Interviewer: How does a small helical binder cover oily loops while also satisfying the polar groups beside them? That is the problem at this site on a lipid/polyisoprenoid-binding YceI-like domain-containing protein from candidate division NC10.

The target is: MVVFGFAEAGGACELPPLPETAKPRATYRLDETKSVVRFDAKAFMHDFTGKTFKLLGSIRVGDLDRLPDVEACVTIDAASLETGIATRDGIMRDDHLETAKFPTIDFVLKKVEAVSRQSGGWDFTARGNLSLHGVSREIIFPVRAHQAGDIVRLAAEVPLKMTDYRIRIPTFLFFTVEDRVVVRFDVTAKRAQ

The starting minibinder is: DPDLTENEIWDILLTVYVKVKKKKLTEDDYEDYVDRLSKSDNPLAKIFLPIVKKLGGGYLASQ

Folding the sequences together gives this model.
């Protein structure tokens, strides 16, 4: 099976090395076989959803009793987004996301806030930098996380405006895609160490 | 015999759009797209048929 070039192209997120004196930390790797990123878009006469399974990521947790001590990043293969219509996928890659020039979408977590402990998990607010279409912006969004043994599942919804990332609004004839899209994360990470 | 789905009808319109923009729409392609839309019972096909005719037919007439 040919890997889609994502991990082998070196676009994966990397967390900084720990100093030799650092306390041990738990590392979780995203499992792309159990993770999906979707976006919901609205257009005249036709709402549609895009999705991808081609993502890599790492979560590194220090003190579990102090959840704000978390490092994380996610990298998505931008060309892998699919909407169920091959012609639309081509337009999206070539004319809007420009995936030959900007092959990855990257998120780097900066801060975790507003942590609420739940049975088996946490609700919290994530703050981090999203790099999309060559533009990096801070985004802030609620996350629901559940841990069962070596598995962590995370779910989130992130509204975005395409124009905030200098993405040209798709318009053809009189059909226009709305600027606001909603990104949905449903990802699973497995303990690596 | 299954009728055109909504996605197939959207794909026809987008394909005509792309081929016109790239100056690659042929008369044979256009006639096939129009025929498929005109035979469909899907209400979206009825809405898109005149749009495809304006876009594709206009381009071909200008060649």

Designer: Every structure and outcome here is computed rather than measured, with effects reflecting how a prediction rates the interface. The binder's first helix lies against target H46, I85, T87, R88, I91 and the hydrophobic loop F172 to F175, which its third helix also meets.

Interviewer: Taking that as the parent, what does L13I/F48Y do?

Designer: It is predicted to be tolerated, without gain, so the parent stays. Binder residue 13 shifts from target L173 and F175 to F172, while residue 48 gives up packing against F175 and only grazes it and M45.

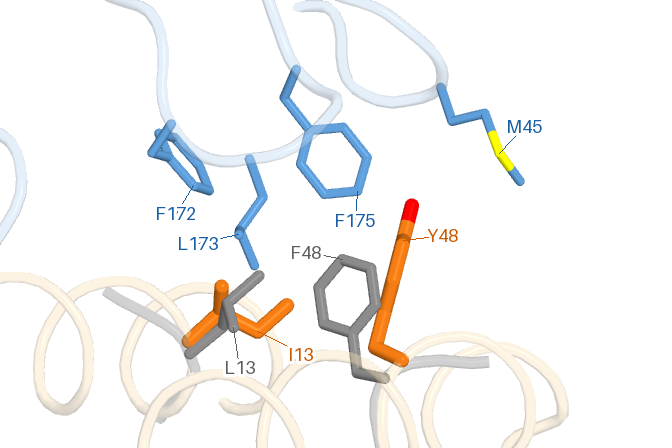
Binder L13I/F48Y, with old side chains gray and new ones orange, beside target M45, F172, L173 and F175 in blue. These views use one predicted model apiece and draw its polar contacts as dashes; the text counts only contacts that most of the models share.

Interviewer: And D11H/L14M/T15I?

Designer: This mutant is predicted to be damaging. In the parent, D11 and T15 hydrogen-bond to target T87, and L14 rests against T87, R88 and F172. Disturbing that cluster may be the cost, but the mutant cannot be placed reliably.

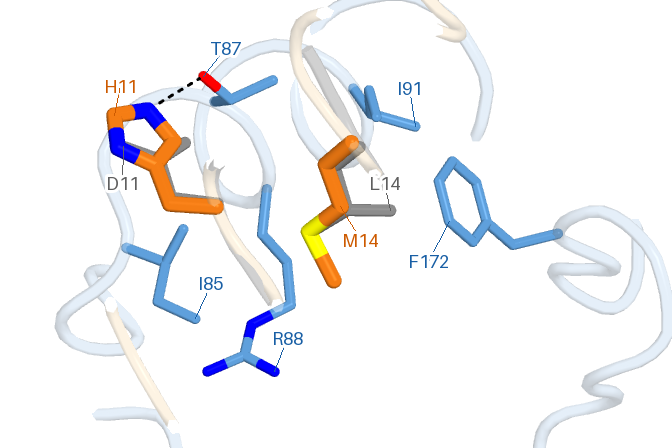
Binder D11H/L14M near target I85, T87, R88 and F172.

Interviewer: What about L13E/L14F?

Designer: Damaging, by prediction, with no dependable pose. Glutamate puts a charge where binder L13 meets oily target L173 and F175, and phenylalanine may fit poorly in place of L14.

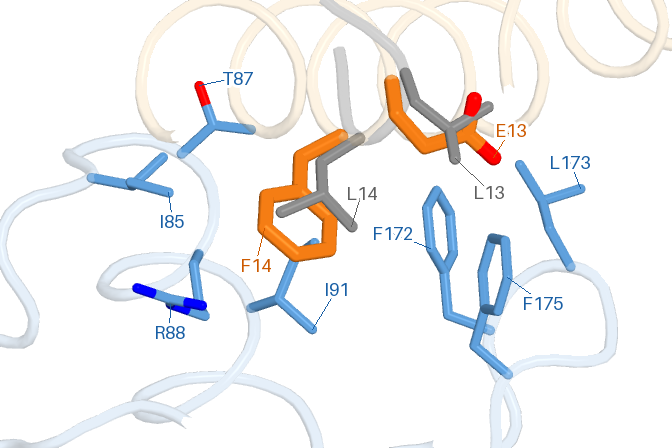
Binder L13E/L14F near target T87, F172, L173 and F175.

Interviewer: How does D35S/G58A fare?

Designer: The pair is predicted to be tolerated and is not kept. Neither position touches the target steadily, before or after.

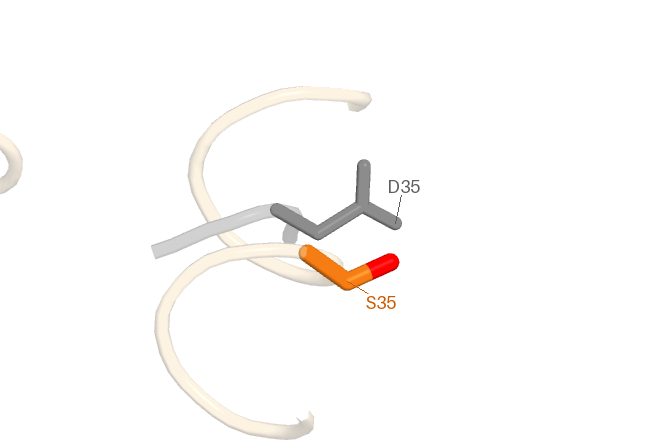
Binder D35S, with no target residue close enough to draw.

Interviewer: And W10N/L14N?

Designer: The prediction is damaging, and the binding geometry becomes uncertain. Binder W10 hydrogen-bonds to target H46 and lies against H46, I85 and F175. Small polar asparagines probably cannot replace the surface that it and L14 supply.

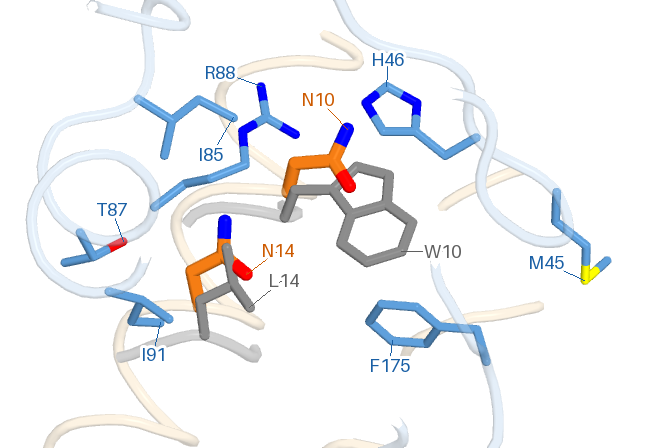
Binder W10N/L14N near target H46, I85, T87 and F175.

Interviewer: What happens with P2G/L55I?

Designer: It comes out as tolerated, leaving the parent in place. Binder position 2 has no steady contact, and isoleucine at 55 meets target L173 as leucine does.

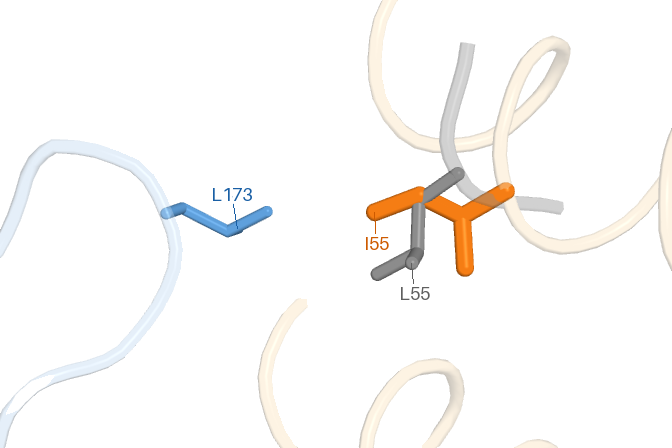
Binder L55I beside target L173.

Interviewer: And L14Q/I51F?

Designer: These mutations are predicted to be damaging. Glutamine makes binder position 14 polar, while phenylalanine adds bulk where I51 meets target F174. With no trustworthy pose, either could be responsible.

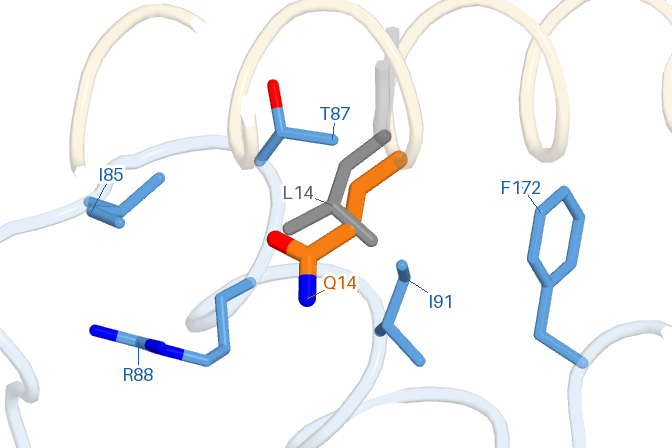
Binder L14Q near target T87, R88, I91 and F172.

Interviewer: What of N7D/D11R/L14M?

Designer: It is expected to be damaging, and its placement is unresolved. Binder N7 and D11 both sit against target I85. A long, positive arginine may fail to reproduce aspartate's hydrogen bond to T87, though the other mutations could also contribute.

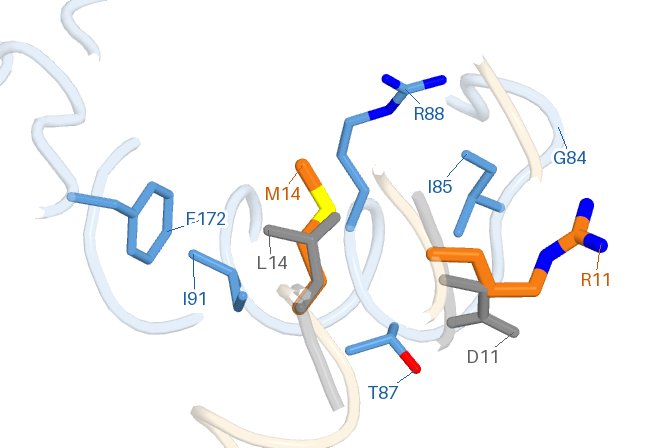
Binder D11R/L14M near target I85, T87, R88 and F172.

Interviewer: How about D1N/L25F/L55I?

Designer: Tolerated, the prediction says, with no gain to carry forward. Binder loop positions 1 and 25 make no lasting contact, and I55 again preserves the packing against target L173.

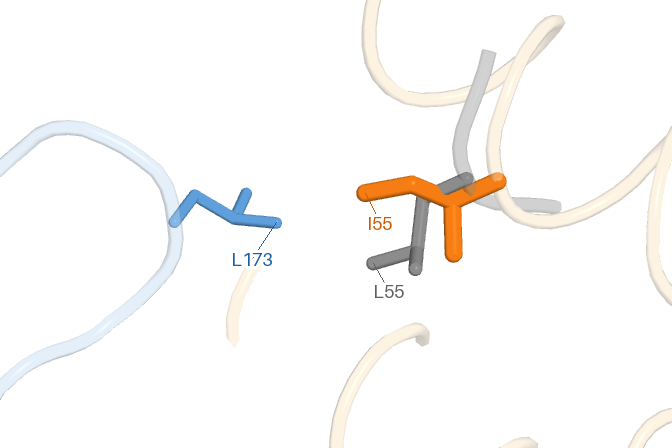
Binder L55I next to target L173.

Interviewer: And D11E/L44I/I51R?

Designer: This mutant is predicted to be advantageous and becomes the parent. E11 keeps the contact with target I85 and the hydrogen bond to T87, and I44 newly brushes target M45. R51 still lies against target F174, plausibly because arginine's long chain and flat tip suit an aromatic ring. Elsewhere, binder F48 reaches target F44, and binder K21 gains a salt bridge to D95, although it also nears the target's positive R168. No single mutation can take the credit.

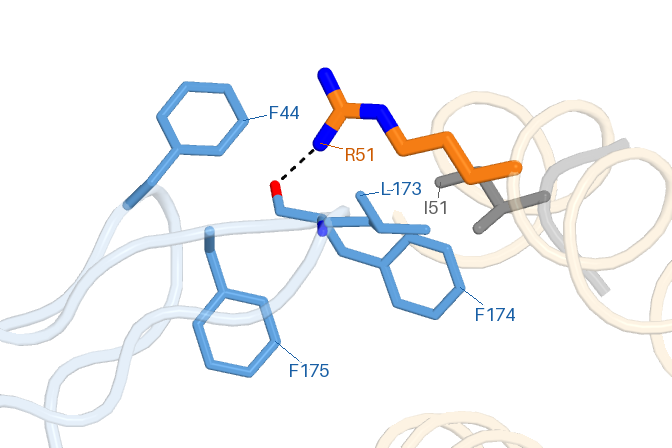
Binder I51R near target F44, L173, F174 and F175.

Interviewer: From that parent, what does W10S/E11T do?

Designer: It is predicted to be severely damaging, with no reliable pose. The shorter side chains probably cannot maintain tryptophan's contacts with target H46 and F175 or glutamate's with I85 and T87.

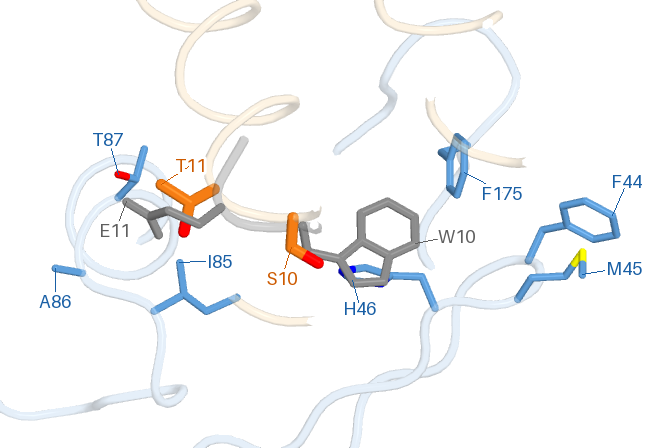
Binder W10S/E11T near target H46, I85, T87 and F175.

Interviewer: And N7D/Y17M/I44L?

Designer: The computed effect is damaging. Binder D7 still meets target I85, but residue 17 loses I91 while keeping F172. Binder residue 44 no longer brushes target M45, and L55 loses target F174. These small losses may add up.

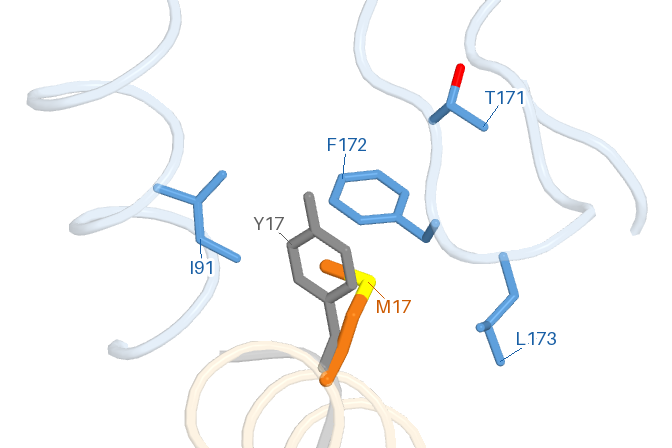
Binder Y17M near target I91, T171, F172 and L173.

Interviewer: What about W10Q/L14W/I47V?

Designer: That combination is predicted to be damaging and has no settled placement. It removes the binder's ring beside target H46, may crowd the spot where L14 meets T87, R88, I91 and F172, and shortens the side chain against target M45.

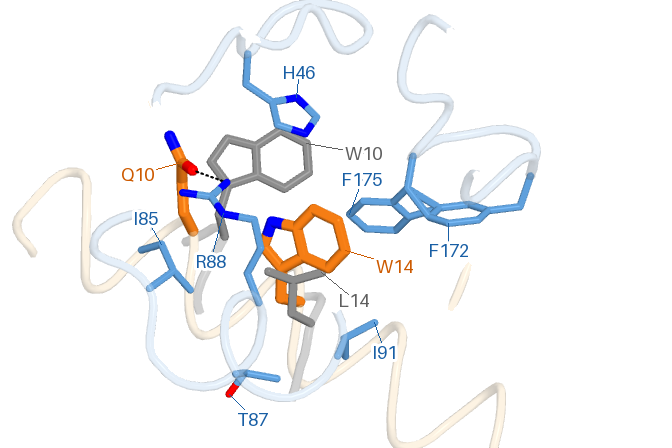
Binder W10Q/L14W near target H46, T87, I91 and F172.

Interviewer: How does N7D/E11D/V52A fare?

Designer: It is advantageous in the prediction, and all three mutations carry forward. Binder D7 and D11 keep target I85, D11 retains the hydrogen bond to T87, and A52 now lightly touches target L173. Meanwhile, binder W10 loses its hydrogen bond to H46, and L55 loses F174. The contacts do not explain the gain.

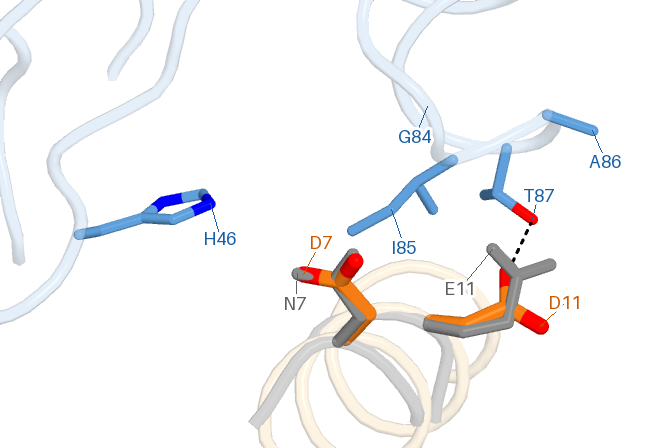
Binder N7D/E11D near target H46, I85 and T87.

Interviewer: And V18A/P43E/R51M?

Designer: A strongly damaging result is predicted, without a credible pose. In the parent, V18 covers target I91, P43 grazes M45, and R51 lies on F174 while hydrogen-bonding to the L173 backbone. Alanine offers less surface and methionine's side chain cannot donate that bond, so several losses are plausible.

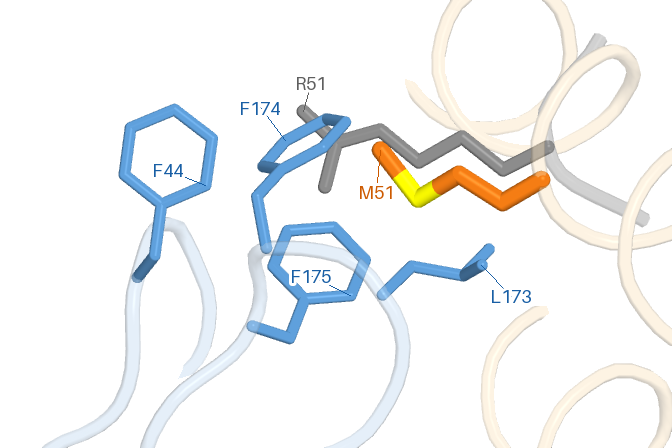
Binder R51M near target F44, L173, F174 and F175.

Interviewer: What does K21Q/L55K do?

Designer: It is predicted to be very damaging. Binder residue 21 loses its salt bridge to target D95, and residue 55 its faint contact with L173. Binder F48 also leaves target F44 and M45, and R51 loses its bond to the target backbone. Relief from target R168 and a restored hydrogen bond from binder W10 to H46 apparently do not compensate.

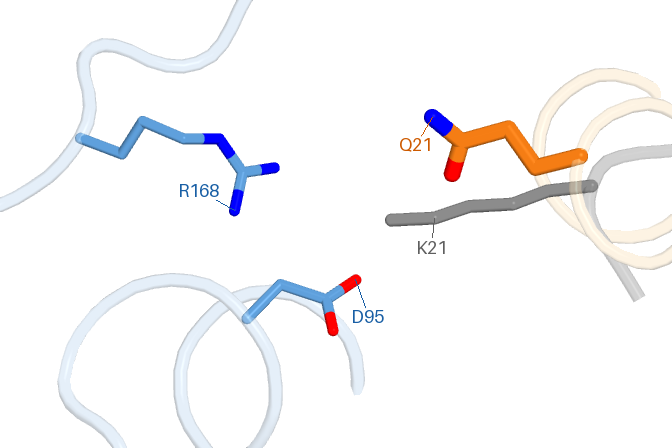
Binder K21Q near target D95 and R168.

Interviewer: And D11Y/L13G/V18Y?

Designer: Heavily damaging, by prediction, with the arrangement uncertain. Bulky tyrosines replace the compact binder side chains against target T87 and I91. Glycine removes the side chain that meets target L173 and may loosen the helix.

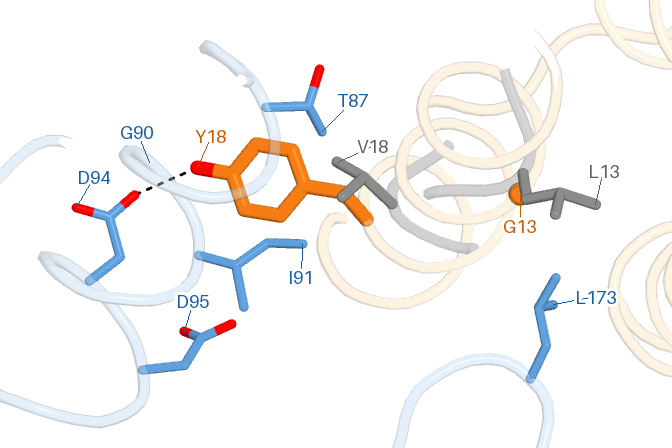
Binder L13G/V18Y near target T87, I91, D95 and L173.

Interviewer: What about Y17M/I47Y?

Designer: This pair is predicted to be advantageous and is kept. Binder I47 meets only target M45, whereas Y47 spans F44, M45 and F175. M17 keeps target F172 but loses I91. Binder F48 trades target F44 for L173, W10 loses F175, and R51 loses its backbone hydrogen bond. Broader aromatic packing at 47 is a plausible explanation, but neither mutation appears alone.

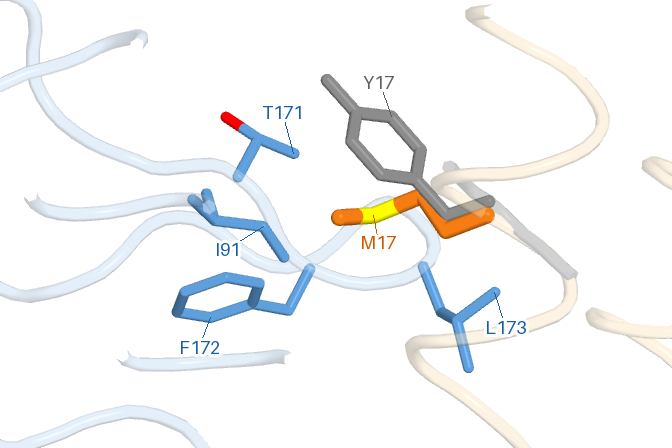
Binder Y17M beside target I91, T171, F172 and L173.

Interviewer: Which design is best overall?

Designer: That mutant, which differs from the start by N7D/Y17M/L44I/I47Y/I51R/V52A. It is predicted to be far better than the starting design, with a confidently modelled interface.

Its sequence is: DPDLTEDEIWDILLTVMVKVKKKKLTEDDYEDYVDRLSKSDNPIAKYFLPRAKKLGGGYLASQ

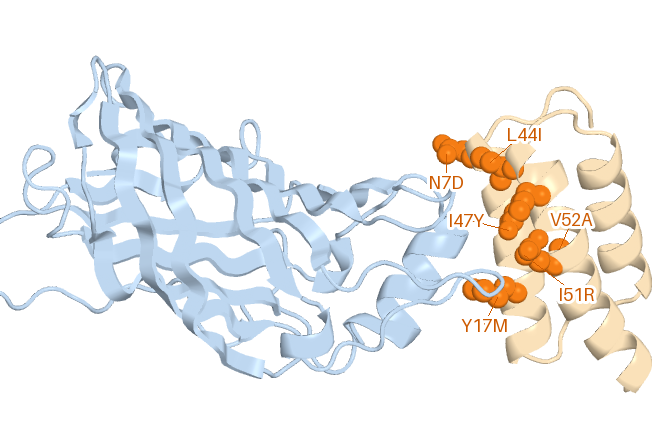
The final complex, with the target pale blue, the binder pale orange and side chains that differ from the start as orange spheres.

Interviewer: So what does this target want from a binder?

Designer: On the first helix, the predictions favor tryptophan at 10 against target H46, an acidic residue at 11 to hydrogen-bond with T87, and leucine at 14 against T87, R88, I91 and F172. Around these, they favor hydrophobic side chains at 13, 17 and 18 for target L173, F172 and I91, and lysine at 21 opposite D95. On the third helix, they favor aromatics at 47 and 48 across target F44, M45, L173 and F175, with arginine at 51 along F174 and F175.

They argue against replacing binder W10 or L14, losing the acid at 11, putting glutamate or glycine at 13, resizing V18, or combining K21Q with L55K. Those warnings all come from mutations made together, so each position's share remains an inference.